# Minibinder design against a streptococcal putative plasmid stabilisation system protein

The target was a putative plasmid stabilisation system protein from Streptococcus.

Target sequence: MAYDIYISNKAEQDLDEIYNYYLTEFSHSSAQKVIESLQSAISILEISPEGYVDFDDRVGRKLFPEGQLRMIPSKHFIVFYLIRQSRVDILRIRSTKTDYLNDLENLFNNIL

Starting minibinder: DDDDDDDANLTSWERWKRAYAVVQRIADASPNAEEAAEIFARVRAAYRARRSAESVRYLRRIFSTYLTGAQVRERRERRRRGRGGGRRRR

Structure prediction before any mutation:
């Protein structure tokens, strides 16, 4: 059974900012590679969205009552997503350097 | 034009991926990172303004104007010669 993947407005902005940062600070090739890496990680959620870290469990409370909030950790980025029935919503994509646990209000403010 | 019908069934993630593919074609054809970033910012602004299946078609029309192979290759060659000549040796 496959999940439909949706992306929030804020996560689109996050991806745009990541692409632009790599394009201007490094190269077109670096920007292309980072976006393709994120696309590949997100594509896995179509089939296996429950294989990554449970973020509600990590923060000790349920932030979105209508679904399971999870994250894909990687070396440079964390992808936050919400599982609801047969859909997955990509909520935010943040640098691993972000203190996201101390900034939860800003992390998910006005997301859904 | 079958693209319109296909876009109606796309999720927001699928639409983003299609918009990114167009951005990637522009970046591949651009002579330098500054031009690619400027075009990306303009495309991004246009995409945000619409955020629909029509946005993907709109982006394709903008890119058709900017990404004709002859026009972009000519701009790349002129800009490379005028910018990269004796000024920066990499």
């Amino acid at each position: 059974m496959a999940y439909d993947i949706y992306i929030s407005n804020k996560a689109e902005q996050d991806l745009d900012e990541i692409y632009n940062y790599y394009l201007t600070e490094f190269s077109h090739s670096s920007a292309q590679k980072v976006i393709e890496s994120l696309q590949s990680a997100i594509s896995i959620l179509e089939i296996s969205p429950e294989g990554y870290v449970d973020f509600d469990d990590r923060v000790g409370r349920k932030l979105f009552p209508e679904g399971q909030l999870r994250m894909i950790p990687s070396k440079h980025f964390i992808v936050f997503y919400l599982i609801r029935q047969s859909r997955v919503d990509i909520l935010r994509i943040r640098s691993t350097k972000t203190d996201y646990l101390n900034d939860l209000e800003n992390l998910f403010n006005n997301i859904l | 034009d079958d693209d319109d019908d296909d876009d109606a069934n796309l999720t927001s993630w699928e639409r983003w991926k299609r918009a990114y593919a167009v951005v990637q074609r522009i970046a591949d054809a651009s002579p330098n990172a500054e031009e690619a970033a400027e075009i990306f910012a303009r495309v991004r602004a246009a995409y945000r303004a619409r955020r629909s299946a029509e946005s993907v078609r709109y982006l394709r029309r903008i890119f058709s104007t900017y990404l004709t192979g002859a026009q972009v290759r000519e701009r790349r060659e002129r800009r490379r010669r005028g910018r990269g000549g004796g000024r920066r040796r990499r």

All structures and effects on binding are computed estimates, untested by experiment.

## The central helical contacts

The first candidate, Thr65Ala, was predicted to perform far better against the target than the starting design. Thr65, in the binder's third helix, had made no lasting contact. In a shifted pose, Ala65 packed on target Asp16 and hydrogen-bonded through its backbone to target Asn20. Binder Tyr58 and Arg61 also reached target Glu12, though some contacts from the other helices were lost. The smaller side chain may have helped the third helix settle closer. This became the baseline, the best design so far, on which further substitutions were made.

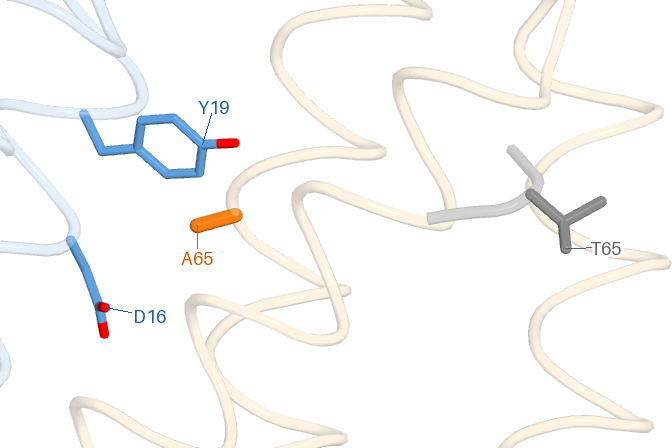
Thr65Ala near target Asp16 and Tyr19, with the old binder laid onto the new pose, the old side chain in gray, the new one in orange and target residues in blue. In every panel, a dashed line is a polar contact in that particular model; a bond that most other predictions lack is treated as absent in the text.

Relative to the baseline, Lys17Leu was expected to bind far worse. This first-helix lysine had formed a salt bridge with target Glu46, whereas leucine packed on target Gln39. Binder Arg61 also stopped packing on target Glu12. A hydrophobic side chain was apparently a poor exchange for a positive charge in this polar spot.

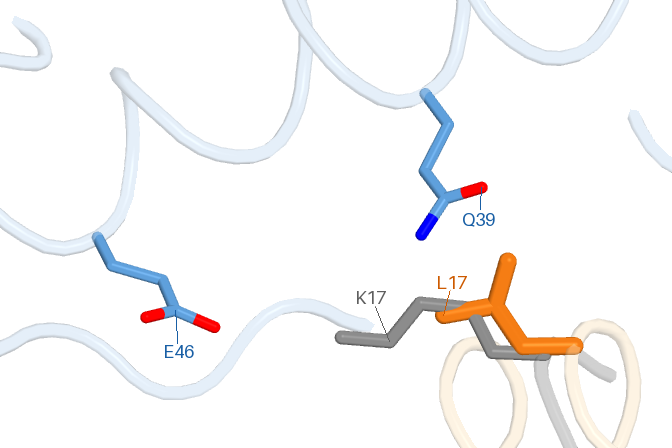
Lys17Leu with target Gln39 and Glu46.

Tyr20Asn was built from the same baseline and was modeled as a much weaker binder. The first-helix tyrosine had packed on target Tyr19 and Ile35, while asparagine only grazed target Ile35 and Gln39. The salt bridge from binder Arg61 to target Asp16 and the Ala65 hydrogen bond went too. A short amide probably could not cover the hydrophobic surface that the ring had occupied.

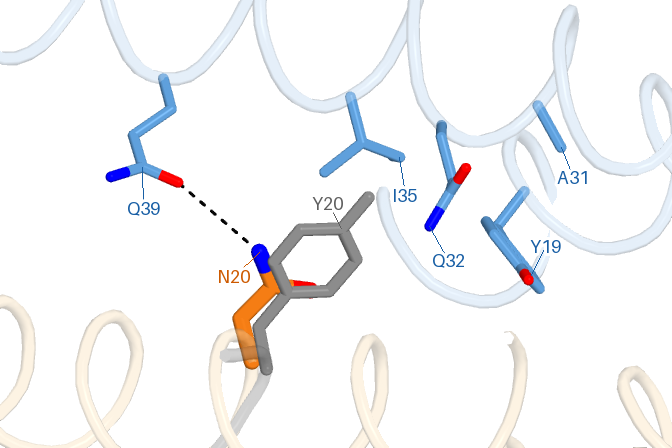
Tyr20Asn with target Tyr19, Ala31, Gln32, Ile35 and Gln39.

Gln24Glu/Arg48Ala/Tyr58Met performed better than the baseline in the predictions. In the first helix, Glu24 kept glutamine's hydrogen bonds to target Tyr19 and His28, lost the one to Gln32, and packed on His28 and Gln32. Second-helix position 48 made no steady contact either way. In the third helix, Met58 kept tyrosine's packing on target Glu12 without its hydrogen bond. Binder Arg57 gained a salt bridge to Glu12, although binder Glu54 also drew near that like charge, and binder Ile62 now packed on target Tyr19. No single substitution could be credited, and all three entered the new baseline.

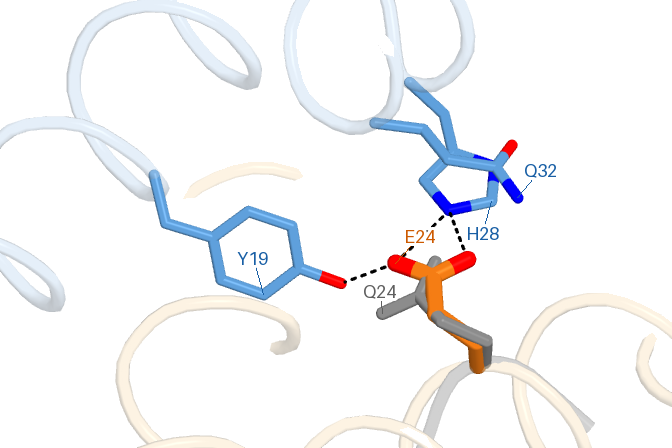
Gln24Glu with target Tyr19, His28 and Gln32.

## Around target Tyr19 and Leu23

Tyr20Trp/Tyr66Asn/Arg73Lys was predicted to bind far worse than this baseline, and it yielded no reliable pose. Binder Tyr20 had been packing on target Tyr19, Ile35, Glu36 and Gln39. In the third helix, Tyr66 had covered target Tyr19, Leu23 and His28, while Arg73 had lain against target Leu23 and Thr24 and hydrogen-bonded to the Leu23 backbone. Enlarging one ring, removing another or losing the guanidinium group could each have contributed.

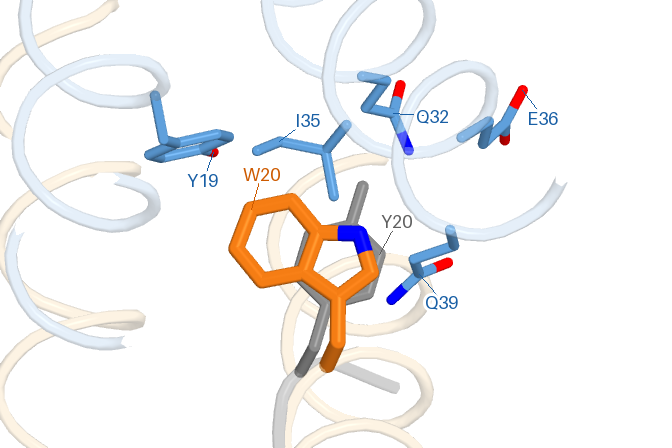
Tyr20Trp with target Tyr19, Gln32, Ile35, Glu36 and Gln39.

Gly69Ala came out as a weaker predicted binder than the baseline. The third-helix glycine had only brushed target Asn20, Leu23 and Thr24, and alanine packed on Leu23. However, binder Ala65 traded its contacts with target Asp16 and Asn20 for packing on Tyr19, and the Arg57 salt bridge disappeared. Even a methyl group may have been enough to displace this closely approaching helix.

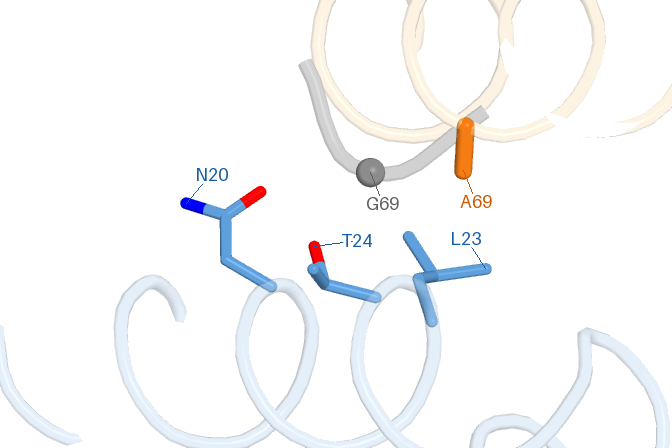
Gly69Ala with target Asn20, Leu23 and Thr24.

Against the target, Glu24Lys/Met58Gln/Ala65Phe was computed to perform far worse, with no dependable pose. It reversed the charge beside target His28, made the side chain against target Glu12 more polar, and put a large ring where alanine had nestled against target Asp16. Crowding at binder position 65 was plausible but was not tested alone.

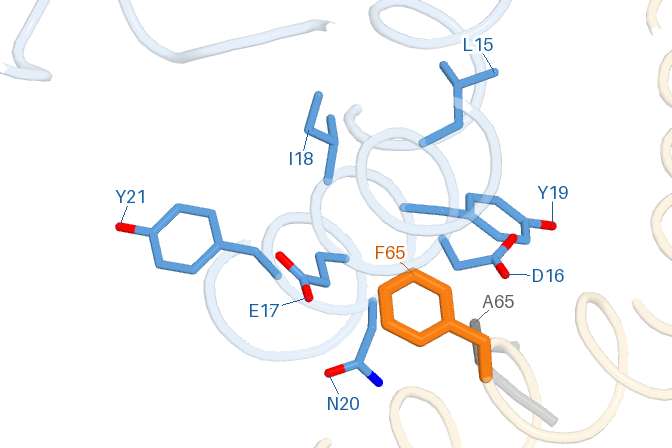
Ala65Phe, laid onto the earlier design's pose, with target residues Leu15 through Tyr21.

## Along the binder's third helix

Relative to the baseline, Arg79Glu was expected to bind about the same. Neither residue made steady contact with the target from this late position in the helix, which probably explained the tolerance for a charge reversal. It was not carried forward.

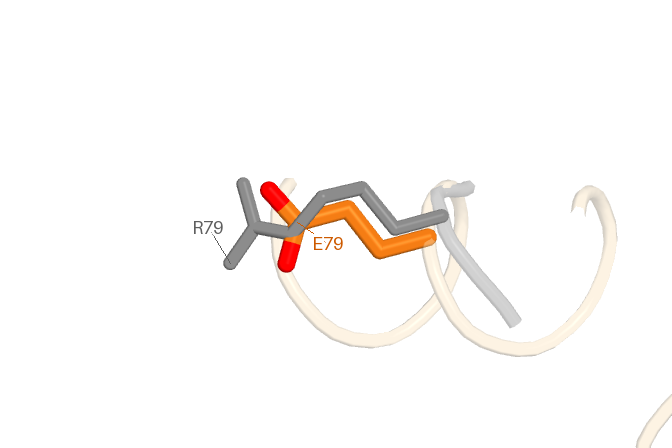
Arg79Glu, with no target residue close enough to be drawn.

Ala41Glu/Ala65Thr/Tyr66Phe was modeled as neither stronger nor weaker, and the baseline stayed. Second-helix position 41 remained off the interface. Thr65 packed on target Asp16, Tyr19 and Asn20 without alanine's backbone hydrogen bond, and Phe66 kept target Tyr19 and His28 but lost Leu23. Binder Lys17, by then only loosely engaged, regained its salt bridge to target Glu46. Threonine could therefore fit at position 65 in this setting, suggesting that alanine's earlier advantage depended on the surrounding sequence and pose.

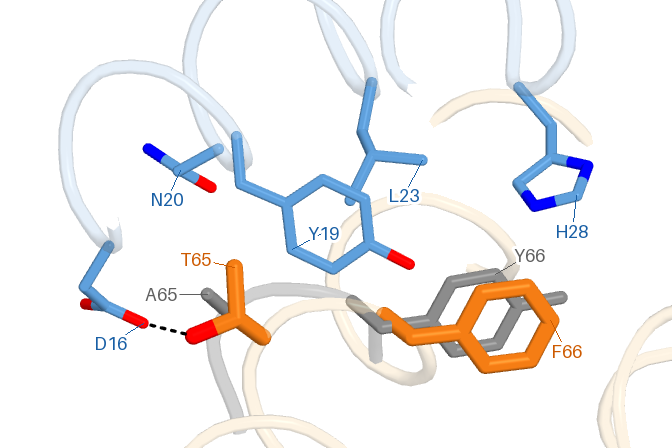
Ala65Thr and Tyr66Phe with target Asp16, Tyr19, Asn20, Leu23 and His28.

Ile62Thr performed far worse than the baseline in the predictions. Isoleucine had packed on target Tyr19, whereas threonine merely skimmed target Asp16. The Arg57 salt bridge and Ala65 packing were also lost from the binder. The target's ring seemed to need a larger, nonpolar partner here.

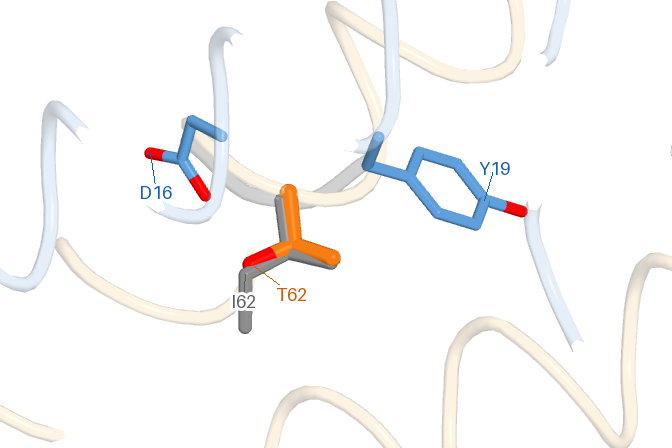
Ile62Thr with target Asp16 and Tyr19.

## The target's strand and neighboring helices

Trp13Asn/Trp16His/Arg73Tyr was expected to bind far worse, and no trustworthy pose emerged. In the binder's first helix, Trp13 had covered target Ile5, Tyr6, Ile7, Gln39 and Ile42, and Trp16 had packed on target Glu12, Leu15 and Ile35. Smaller polar residues probably could not fill this largely hydrophobic surface, though replacing Arg73, which had held target Leu23 and Thr24, may also have mattered.

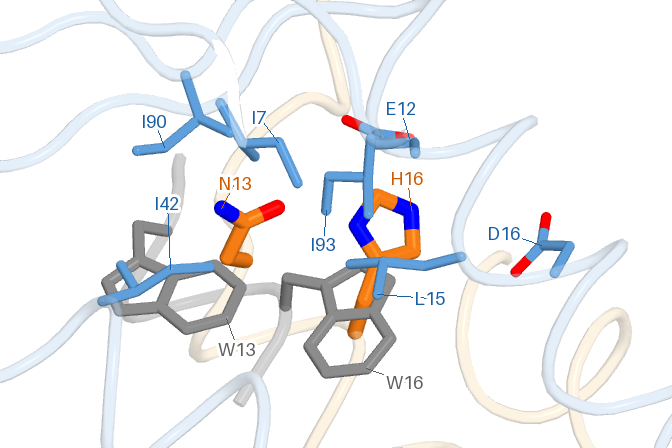
Trp13Asn and Trp16His, laid onto the earlier design's pose, with target Ile7, Glu12, Leu15, Asp16, Ile42, Ile90 and Ile93.

Tyr20Leu, made on the same baseline, was a much weaker binder by prediction. Leucine still packed on target Tyr19 but lost Ile35, Glu36 and Gln39, and the binder's Arg57 salt bridge was lost as well. Taken with the asparagine result, this suggested that the site needed tyrosine's reach and shape as well as hydrophobicity.

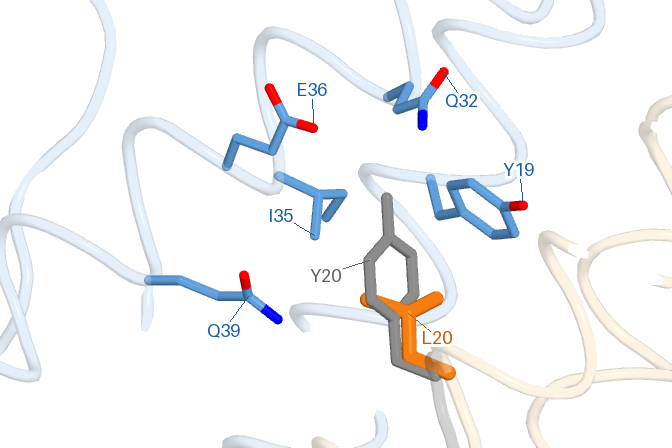
Tyr20Leu with target Tyr19, Gln32, Ile35, Glu36 and Gln39.

Against the target, Arg61Val was predicted to fare far worse than the baseline. The third-helix arginine had formed salt bridges with target Glu12 and Asp16, while valine only packed on Asp16. Neighboring binder Ile62 lost its packing and Ala65 its hydrogen bond. A long, positive side chain appeared well matched to these acids, which sat one helical turn apart.

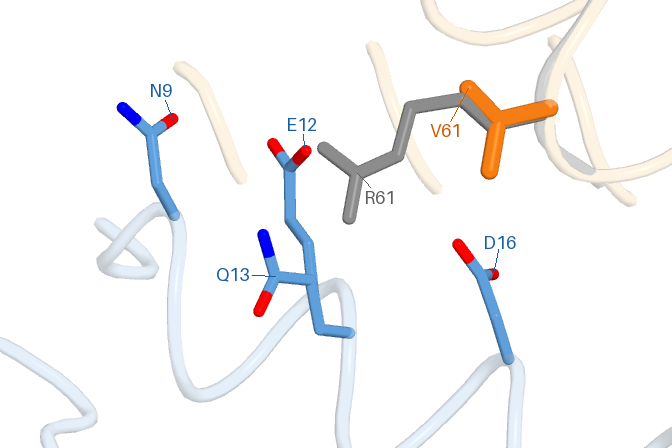
Arg61Val with target Asn9, Glu12, Gln13 and Asp16.

## The ends of the interface

Relative to the baseline, Ser12Thr/Tyr20Asn/Arg76Glu was computed to bind far worse. At the start of the first helix, Thr12 preserved serine's hydrogen bond to the backbone of target Ile7, but Asn20 again made only glancing contact. Third-helix Glu76 lost arginine's salt bridge to target Glu25 and hydrogen bond to the target Thr24 backbone. The pose shifted, taking binder Glu24 away from target Tyr19 and His28 and toward the like-charged Glu36. Tyr20Asn, already damaging alone on an earlier baseline, was a likely contributor.

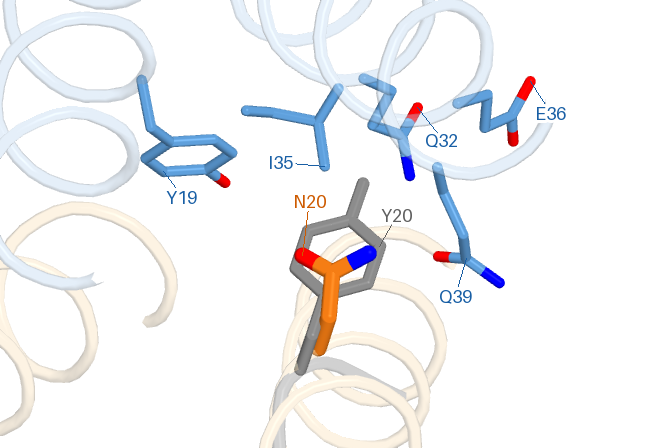
Tyr20Asn with target Tyr19, Gln32, Ile35, Glu36 and Gln39.

Arg76His was neither stronger nor weaker than the baseline in the models and was not kept. Histidine only grazed target Thr24, giving up arginine's hydrogen bond there and its salt bridge to target Glu25. These peripheral contacts apparently added little, perhaps because water competes well for exposed polar groups.

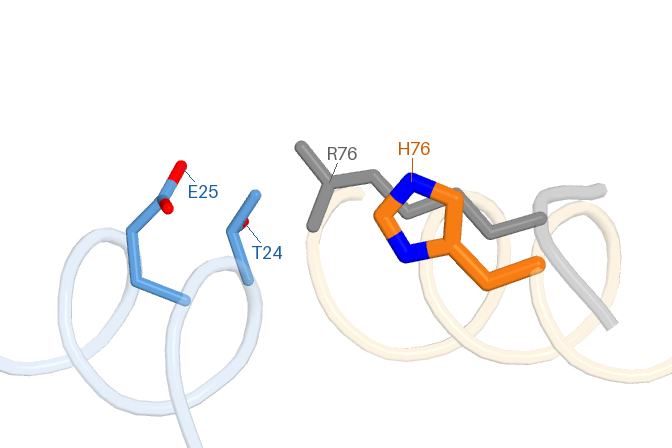
Arg76His with target Thr24 and Glu25.

Ser12Ile was predicted to perform far worse against the target and gave no convincing pose. Serine had hydrogen-bonded to the backbone of target Ile7, on the strand. Threonine, also branched, had kept that bond, so isoleucine's missing hydroxyl was a likely cause, possibly compounded by its bulk.

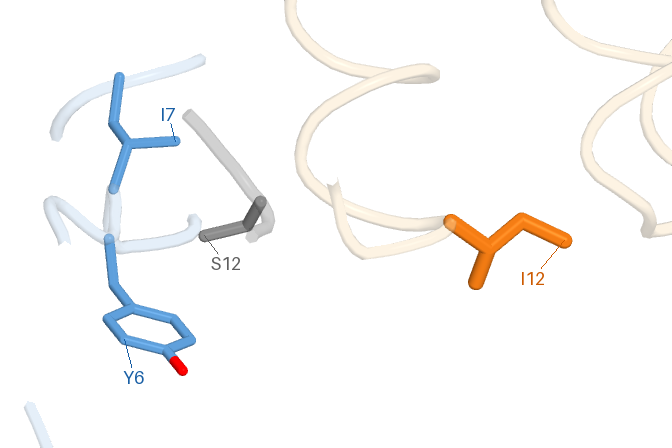
Ser12Ile, laid onto the earlier design's pose, with target Tyr6 and Ile7.

Lys17Asn/Ala65Ser/Arg76Tyr was expected to bind far worse than the baseline, again without a reliable pose. Binder Lys17 had only lightly touched target Gln39 and Glu46, Ala65 had sat against target Asp16 and Asn20, and Arg76 had reached target Thr24 and Glu25. Since threonine at 65 and histidine at 76 had been tolerated, the old contacts did not readily explain so large a loss.

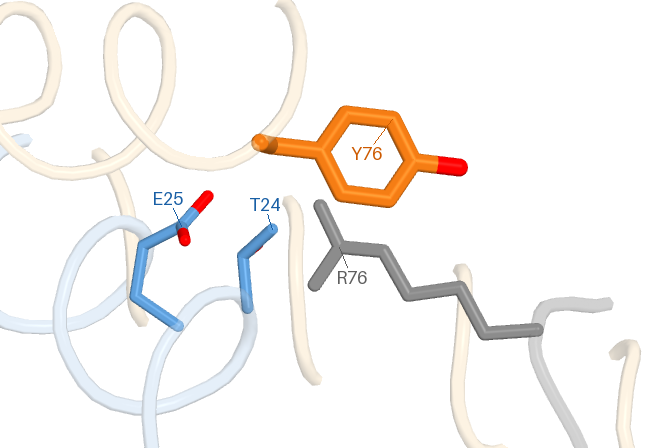
Arg76Tyr, laid onto the earlier design's pose, with target Thr24 and Glu25.

## Beside target His28

Glu24Pro was built from the baseline and was modeled as a far weaker binder. Proline retained packing on target Gln32 but lost glutamate's hydrogen bonds to target Tyr19 and His28. Binder Arg57 and Ile62 also lost their contacts. Besides lacking a polar side chain, proline has no backbone NH and may have distorted the first helix.

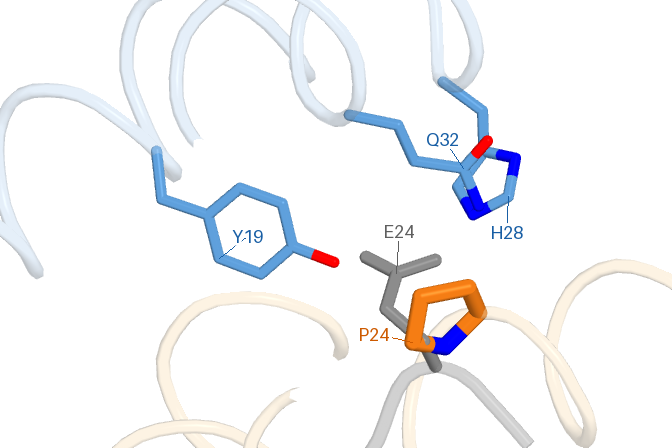
Glu24Pro with target Tyr19, His28 and Gln32.

Against the target, Tyr66Phe performed on par with the baseline in the predictions and was not adopted. Phenylalanine packed on target Tyr19, Leu23 and His28 just as tyrosine had, suggesting that the ring supplied the contact and the hydroxyl was dispensable.

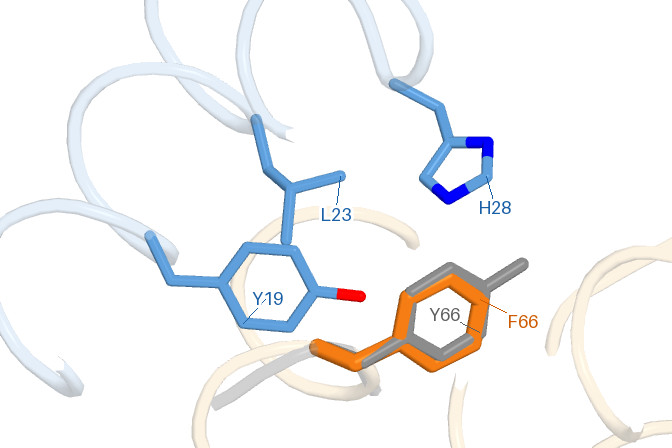
Tyr66Phe with target Tyr19, Leu23 and His28.

## The overall design and the target's preferences

The best design carried Gln24Glu/Arg48Ala/Tyr58Met/Thr65Ala. It had a confidently modeled interface and was predicted to bind far better than the start.

Final minibinder: DDDDDDDANLTSWERWKRAYAVVERIADASPNAEEAAEIFARVRAAYAARRSAESVRMLRRIFSAYLTGAQVRERRERRRRGRGGGRRRR

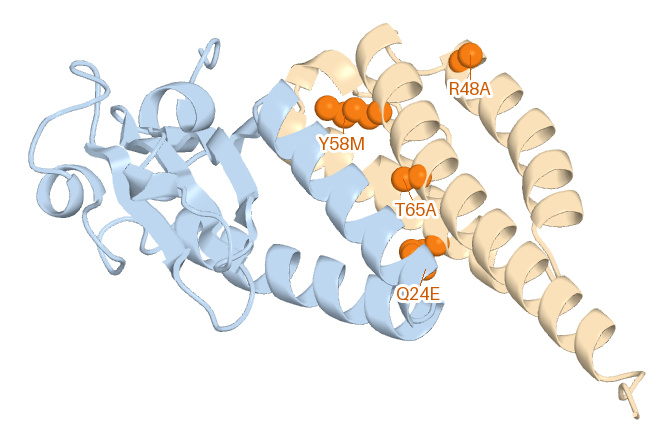
The whole final complex, with the target in pale blue, the binder in pale orange and side chains that differ from the start as orange spheres.

The predictions favored a binder whose first and third helices both engaged target Tyr19, using tyrosine at binder position 20, isoleucine at 62 and either tyrosine or phenylalanine at 66. Binder Trp13 and Trp16 covered the hydrophobic surface running from the target's strand to Leu15, Ile35 and Ile42, although they were only tested together.

Around that core, the models favored a small hydroxyl-bearing residue at binder position 12 for the target's Ile7 backbone, arginine at 61 for target Glu12 and Asp16, and a hydrogen-bonding residue such as glutamate at 24 for target Tyr19 and His28. Lysine was preferred to leucine at 17, near target Glu46. Where the third helix ran close to the target, glycine suited position 69 and alanine suited 65, with threonine tolerated there in one combination. Binder Arg73 held target Leu23 and Thr24 but was never varied alone, while Arg76His and Arg79Glu made little predicted difference.

The predictions argued against shrinking the side chains at binder positions 20 and 62, removing the charge at 61 or the hydroxyl at 12, adding bulk at 69, and placing proline at 24.